# A helical minibinder against an Xre family regulator

The starting design was a 69-residue minibinder that rested its first and third helices against an Xre family transcriptional regulator from Pseudomonadota. All structures and binding effects here were calculated and await testing at the bench.

Target sequence: MSEKFGDKLRQMRTGKGVTLEVLAAAVGSSKAYMWQLENKPNAKPSAEMLLKLAGYFSQSPEFFIDDGQIEPSENQMEDSFFRKFKKLSDSDKRTIERMISGLEEKEPE

Starting binder: SRALRRRAGIFLGKVMNRLDLARSDEEADAVLDEFEREIPPDDAPLRRLAADYRVLHRSMREEARRRNA

Modelled complex:
């Protein structure tokens, strides 16, 4: 049996600790529609909604709909990092940039 | 160099995605412990990055709690 979009969506939403109502508002939809996406068998979002959900969770659209994908590729993970990085505060961005730059300037211990 | 920046981005992407699923400080620490166990012993740059991000992420969780209070 293929994995359901709704199971992945519920996992990501509950992992962020947000309610269906909060998620719906964030993507411009209704609580009822989000409930249907998570709970109805064979539920599929529209292409527009898929892109909004993928953006909200900083995932590629293929992650949500690629049955049998066990782990996102390295390219998908690097893209996920940059999407999340762009949403950070300026202070947090600078901290991460400093952490990464420091790796290049120091010899291994 | 550019390879190290790419490795750092991949690592942080994986960690951030898993930490988005964590619901408590204990779950977050367990996620970070799991990633640290998988870093090769001689990969000091990634081990340092993981340790630094643990501190930063805890700070971010504390800030979020203050906003929700």
């Amino acid at each position: 049996m293929s994995e359901k979009f709704g199971d992945k969506l519920r996992q990501m939403r509950t992992g962020k600790g947000v309610t269906l109502e909060v998620l719906a508002a964030a993507v411009g939809s209704s609580k009822a529609y989000m409930w249907q996406l998570e709970n109805k068998p064979n539920a599929k979002p529209s292409a527009e909604m898929l892109l909004k959900l993928a953006g909200y969770f900083s995932q590629s659209p293929e992650f949500f709909i690629d049955d049998g994908q066990i782990e996102p590729s390295e390219n998908q993970m690097e893209d996920s990092f940059f999407r999340k990085f762009k949403k950070l505060s300026d202070s947090d961005k600078r901290t991460i940039e400093r952490m990464i730059s420091g790796l290049e300037e120091k010899e291994p211990e | 160099s550019r390879a190290l920046r790419r490795r750092a981005g991949i690592f942080l992407g994986k960690v951030m995605n898993r930490l988005d699923l964590a619901r408590s400080d204990e779950e977050a620490d367990a996620v970070l412990d799991e990633f640290e166990r998988e870093i090769p012993p001689d990969d000091a740059p990634l081990r340092r990055l993981a340790a630094d991000y643990r501190v930063l992420h805890r700070s971010m969780r504390e800030e979020a709690r203050r906003r929700n209070a």

The binder's first helix crossed target Met77, Phe81 and Ile100, flanked by salt bridges to target Glu74, Glu78, Lys84 and Glu104. Its third helix lay along target Thr95, Ile96, Met99 and Leu103.

## Round 1: M16D

Binder Met16, in the first helix, leaned on target Phe81 and Lys84. With aspartate there, predicted affinity fell sharply, and no reliable bound arrangement emerged. Trading nonpolar cover for a charge beside an aromatic ring was probably costly in this setting.

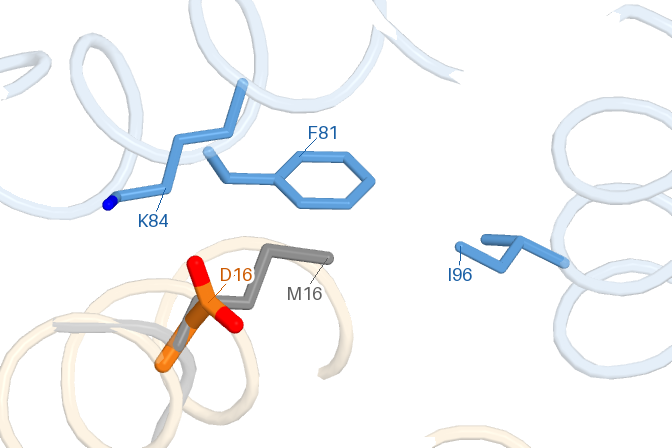
M16D overlaid on the earlier pose, with the old side chain gray, the new one orange, and target Phe81, Lys84 and Ile96 blue. Throughout, dashed lines are the polar contacts of just the one model drawn; the text goes by what most predictions agree on, which may be fewer bonds.

## Round 2: K14R

Lys14, also in the binder's first helix, touched target Met77. Arginine left computed binding essentially unchanged and was not kept. It made the same contact, suggesting that either long, positive side chain suited the site.

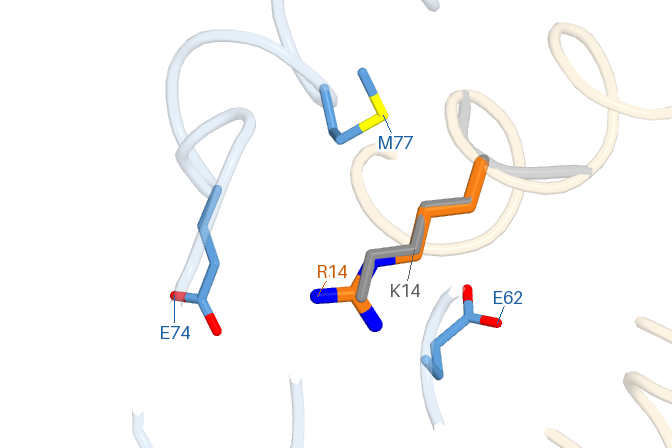
K14R near target Glu62, Glu74 and Met77, with the old binder overlaid on the new pose.

## Round 3: L12E and M60R

Binder Leu12 sat against target Phe81, while third-helix Met60 grazed target Leu88 and Asp92. The calculation strongly disfavored the pair of replacements and could not place the binder with confidence. Burying glutamate against the target's ring was a plausible cause, though neither change was tested alone.

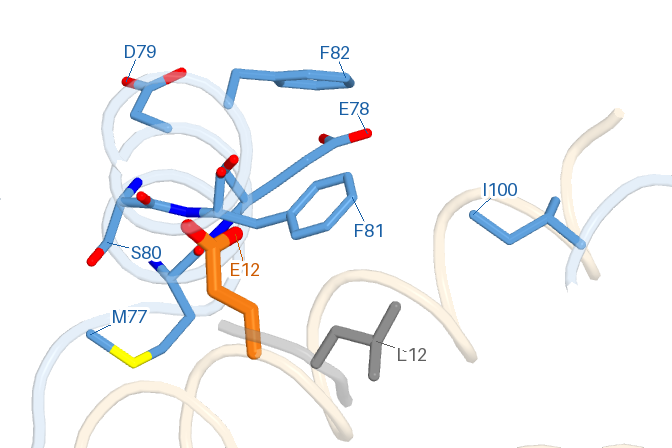
L12E overlaid on the earlier pose near target Phe81, Phe82 and Ile100.

## Round 4: I10N

Binder Ile10 rested on target Glu74. Computed binding went down steeply with asparagine, and no dependable pose was found. The smaller polar residue may have sacrificed both nonpolar packing and stability in the first helix.

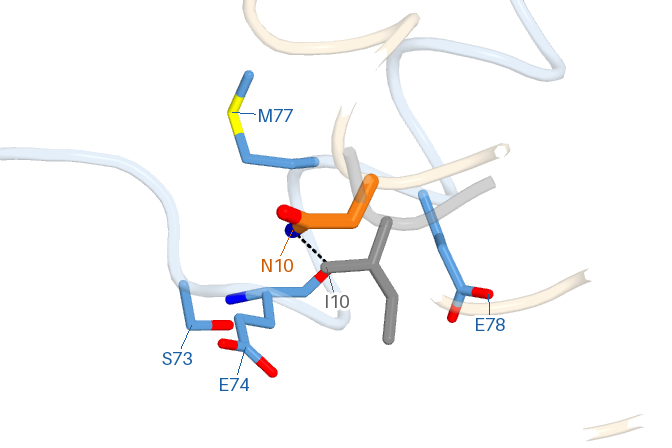
I10N beside target Glu74, Met77 and Glu78.

## Round 5: G9R

Lacking a side chain, binder Gly9 only skimmed target Met77, Glu78 and Phe81. Predicted affinity rose with arginine, making this the best design so far.

Binder Arg9 lay against target Glu78, Phe81 and Phe82 and formed a salt bridge with the glutamate, although binder Asn17 lost its hydrogen bond to target Lys84. Arginine likely suited this mixed patch because its long stem could fill space beside the rings while its tip met the acid.

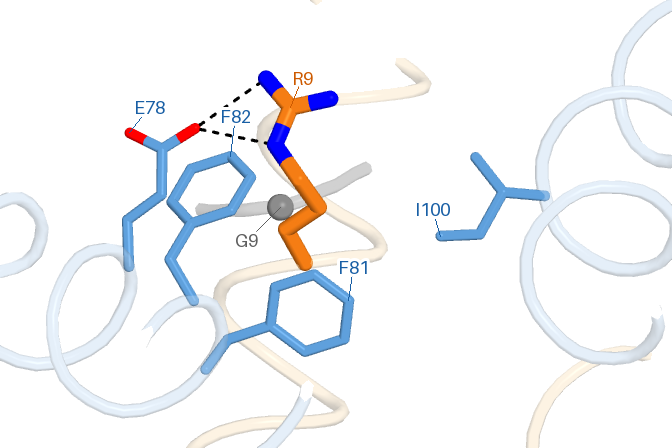
G9R among target Glu78, Phe81, Phe82 and Ile100.

## Round 6: G13F and L21A

Farther along the first helix, binder Gly13 scarcely reached target Met77, Ser80 and Phe81, and binder Leu21 contacted target Lys16, Val18 and Tyr56. Together the replacements were predicted to stabilize the complex, and both were carried forward.

Binder Phe13 nestled among target Met77, Ser80, Phe81 and Lys84, whereas binder Ala21 made only glancing contact. Binder Asn17 switched its hydrogen bond from target Ser80 to Lys16. Filling another gap left by glycine plausibly helped, but the two contributions were not separated.

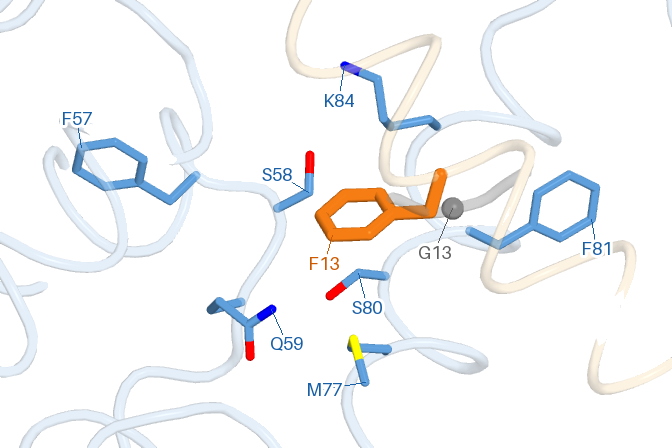
G13F with target Met77, Ser80, Phe81 and Lys84.

## Round 7: M16I, D52S and L56Y

Binder Met16 still touched target Phe81 and Lys84. On the binder's third helix, Asp52 met target Met99, and Leu56 met target Thr95 and Ile96. Predicted affinity fell, and the combination was dropped.

Binder Ile16 missed target Phe81, while binder Ser52 retained the methionine contact. Binder Tyr56 added a hydrogen bond to target Asp92 and contact with Met99, but binder Phe13 and Met60 lost target Met77 and Asp92, respectively. The lost packing may have outweighed the gains.

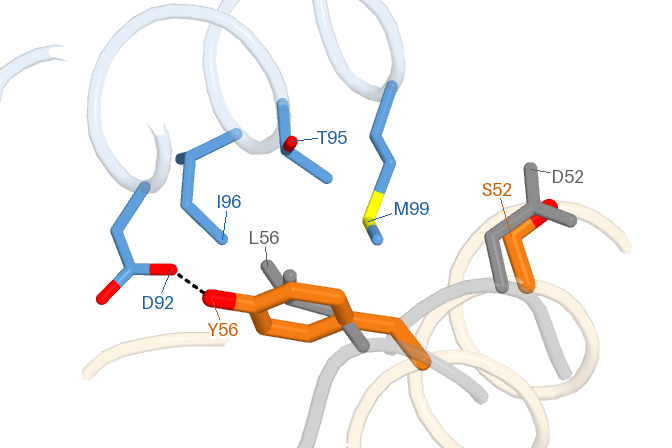
L56Y and D52S facing target Asp92, Thr95, Ile96 and Met99.

## Round 8: M16D, N17Q and A44R

Binder Met16 lay against target Phe81 and Lys84, binder Asn17 hydrogen-bonded to target Lys16, and third-helix Ala44 had no consistent partner. The calculation favored these replacements, and all three entered the best design so far.

Binder Asp16 formed a salt bridge and a backbone hydrogen bond with target Lys84 and touched target Phe85. Binder Gln17 hydrogen-bonded to target Lys84 and the backbone of target Phe57, while binder Arg44 remained without a steady contact.

M16D alone had been strongly disfavored in round 1. Perhaps binder Arg9 and Phe13 now covered target Phe81, freeing the aspartate to join a polar network with the longer glutamine. No single replacement could be credited.

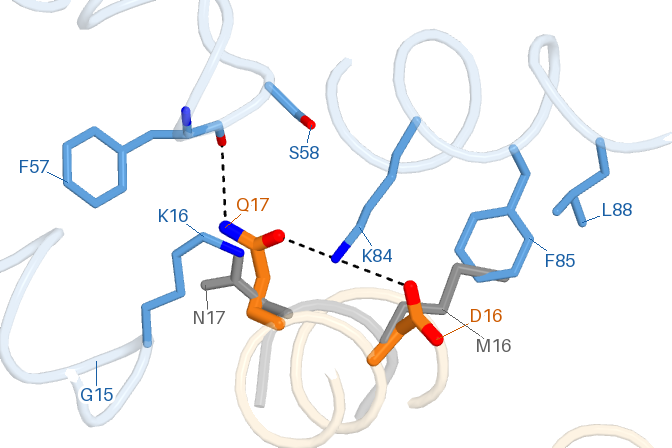
N17Q and M16D near target Lys16, Phe57, Lys84 and Phe85.

## Round 9: R9Y and D20S

Binder Arg9 paired with target Glu78 beside Phe81 and Phe82, and binder Asp20 bridged target Lys16 and Lys84. Computed binding went down markedly, so neither replacement stayed.

Binder Tyr9 kept the packing and reached target Ile100, while binder Ser20 hydrogen-bonded to target Lys16. However, both positions lost their salt bridges, and binder Phe13 slipped off target Ser58 and Phe81. Neutral contacts apparently compensated poorly for charge pairing.

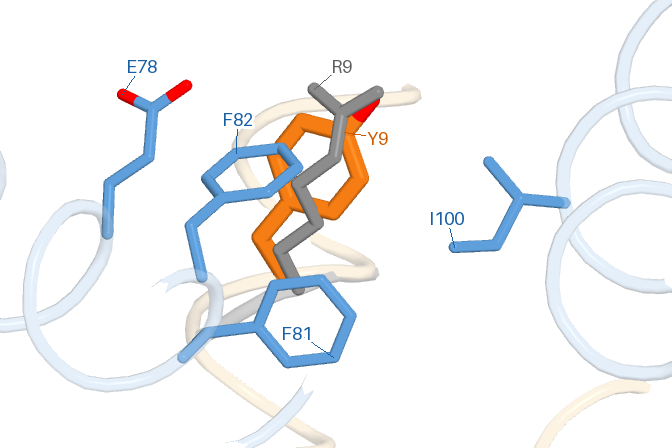
R9Y among target Glu78, Phe81, Phe82 and Ile100.

## Round 10: D20M

This round changed only binder Asp20, the partner of target Lys16 and Lys84. Methionine was predicted to destabilize the complex greatly and was discarded. It merely brushed target Lys84, and binder Phe13, Asp16 and Gln17 also lost contacts. The acid probably helped organize both target lysines.

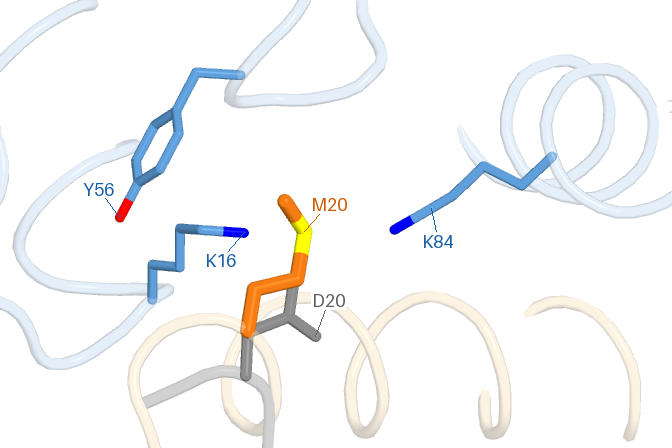
D20M beside target Lys16, Tyr56 and Lys84.

## Round 11: A8N, F13W and D16K

Binder Ala8 touched target Ile100, binder Phe13 fitted among target Ser58, Ser80, Phe81 and Lys84, and binder Asp16 engaged target Lys84 and Phe85. Predicted affinity fell far below that of the best design so far.

Without a trustworthy pose, the cause stayed uncertain. Candidates included a polar amide against isoleucine, an oversized ring, and repulsion between binder Lys16 and target Lys84.

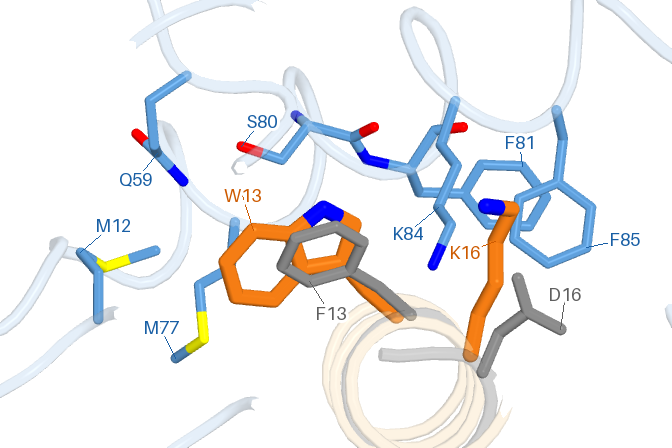
F13W and D16K overlaid on the earlier pose near target Ser80, Phe81, Lys84 and Phe85.

## Round 12: R5K, A21T and P45M

Binder Arg5 contacted target Ile100 and paired with Glu104. Binder Ala21 skimmed target Lys16, Gly17 and Val18, and third-helix Pro45 met target Leu103. Computed binding held about level, and the replacements were not adopted.

In the binder, Lys5 preserved the salt bridge, Met45 kept the leucine contact, and Thr21 remained peripheral. These conserved roles likely explained the tolerance.

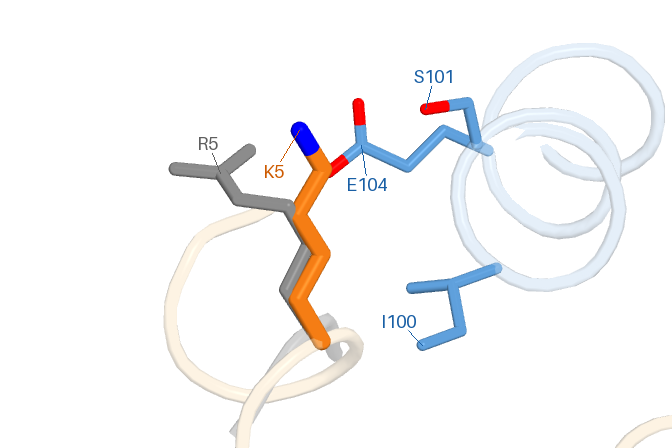
R5K near target Ile100, Ser101 and Glu104.

## Round 13: S1H and I10R

Ser1, at the binder's tip, hardly reached target Glu104, while binder Ile10 rested on target Glu74 and Met77. The pair was heavily disfavored by the calculation and set aside.

Binder His1 touched target Glu104, and binder Arg10 added a salt bridge to target Glu74, but binder Asp16 lost its backbone hydrogen bond to target Lys84. These contacts did not readily explain so large a decline.

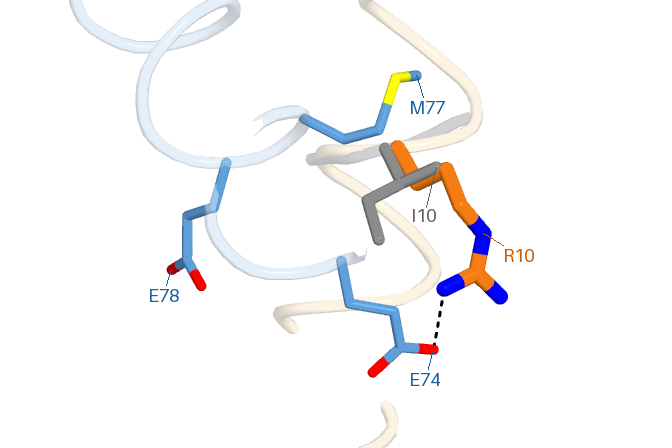
I10R beside target Glu74, Met77 and Glu78.

## Round 14: K14L

Binder Lys14 lay alongside target Met77. With leucine, predicted affinity fell steeply, so lysine stayed. The methionine contact survived, but the backbone hydrogen bond between binder Asp16 and target Lys84 disappeared. Since arginine had been tolerated, length or positive charge may have mattered near this acidic target helix.

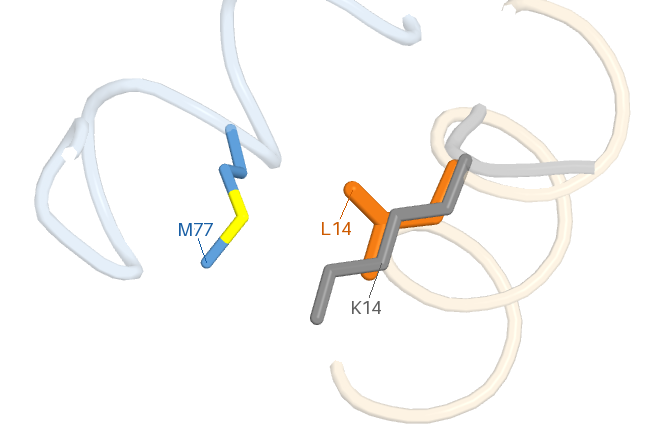
K14L next to target Met77.

## Round 15: I10L and K14L

Binder Ile10 and Lys14 both touched target Met77, with the isoleucine also meeting target Glu74. Two leucines were predicted to destabilize the complex severely and were not retained.

Binder Leu10 additionally reached target Glu78, but binder Leu14 nearly lost the methionine, and binder Asp16 again lost its backbone bond. K14L could have accounted for the decline, leaving the effect of I10L unresolved.

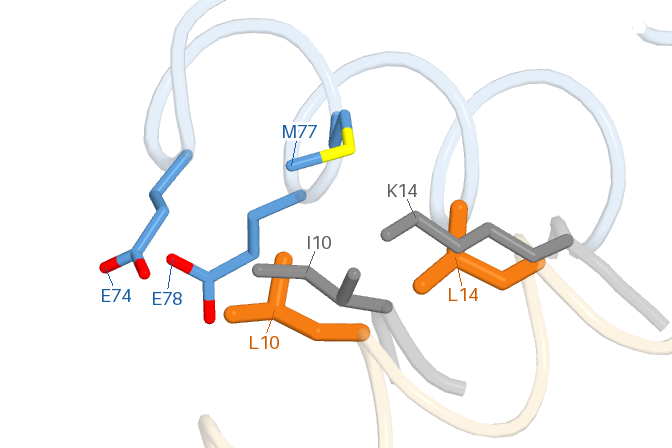
I10L and K14L facing target Glu74, Met77 and Glu78.

## Round 16: S1M, R5L and M60K

Binder Ser1 grazed target Glu104, binder Arg5 paired with that acid and touched target Ile100, and binder Met60 contacted target Asp92. Computed binding went down, leaving the best design so far in place.

Binder Met1 and Leu5 both touched target Glu104 without a salt bridge. Binder Lys60 gained one with target Asp92, while binder Asp16 lost its backbone bond. The new charge pair seemingly did not offset the losses.

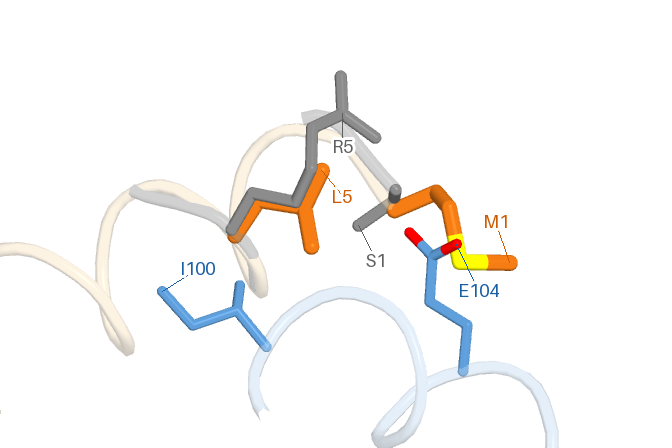
R5L and S1M near target Ile100 and Glu104.

## The final design and what the target wants

The overall best came from round 8 and carried G9R, G13F, M16D, N17Q, L21A and A44R. Its predicted affinity was far above that of the starting design, and its interface was modelled with confidence.

Final binder: SRALRRRARIFLFKVDQRLDAARSDEEADAVLDEFEREIPPDDRPLRRLAADYRVLHRSMREEARRRNA

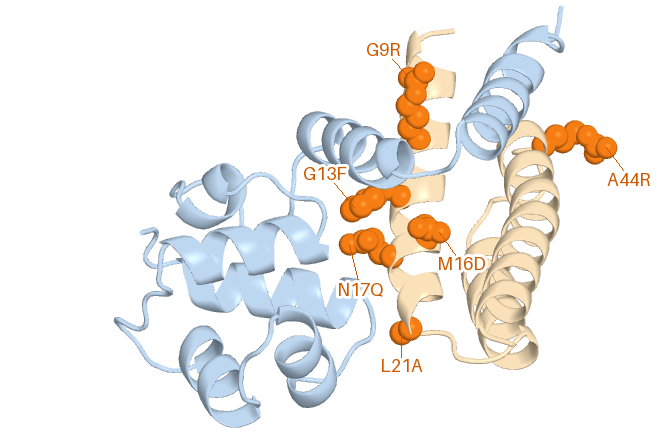
The final complex, with the target pale blue, the binder pale orange, and side chains that differ from the start as orange spheres.

The predictions favored a binder that covered target Phe81 with Leu12, a long positive residue at position 9 and phenylalanine at 13. Binder Leu49, Tyr53 and Leu56 supplied further packing around target Ile96 and Met99. Around this core, the preferred binder had an acid at 20 for target Lys16 and Lys84, isoleucine at 10, and lysine or arginine at 5 and 14. Binder Asp16 was favored only in combination, alongside Gln17 and after positions 9 and 13 had been filled.

The calculations argued against removing the binder's charges at 14 or 20 or placing asparagine at 10. Combined replacements also cautioned against an acid at 12, a positive charge at 16, and neutral residues at 5 or 9.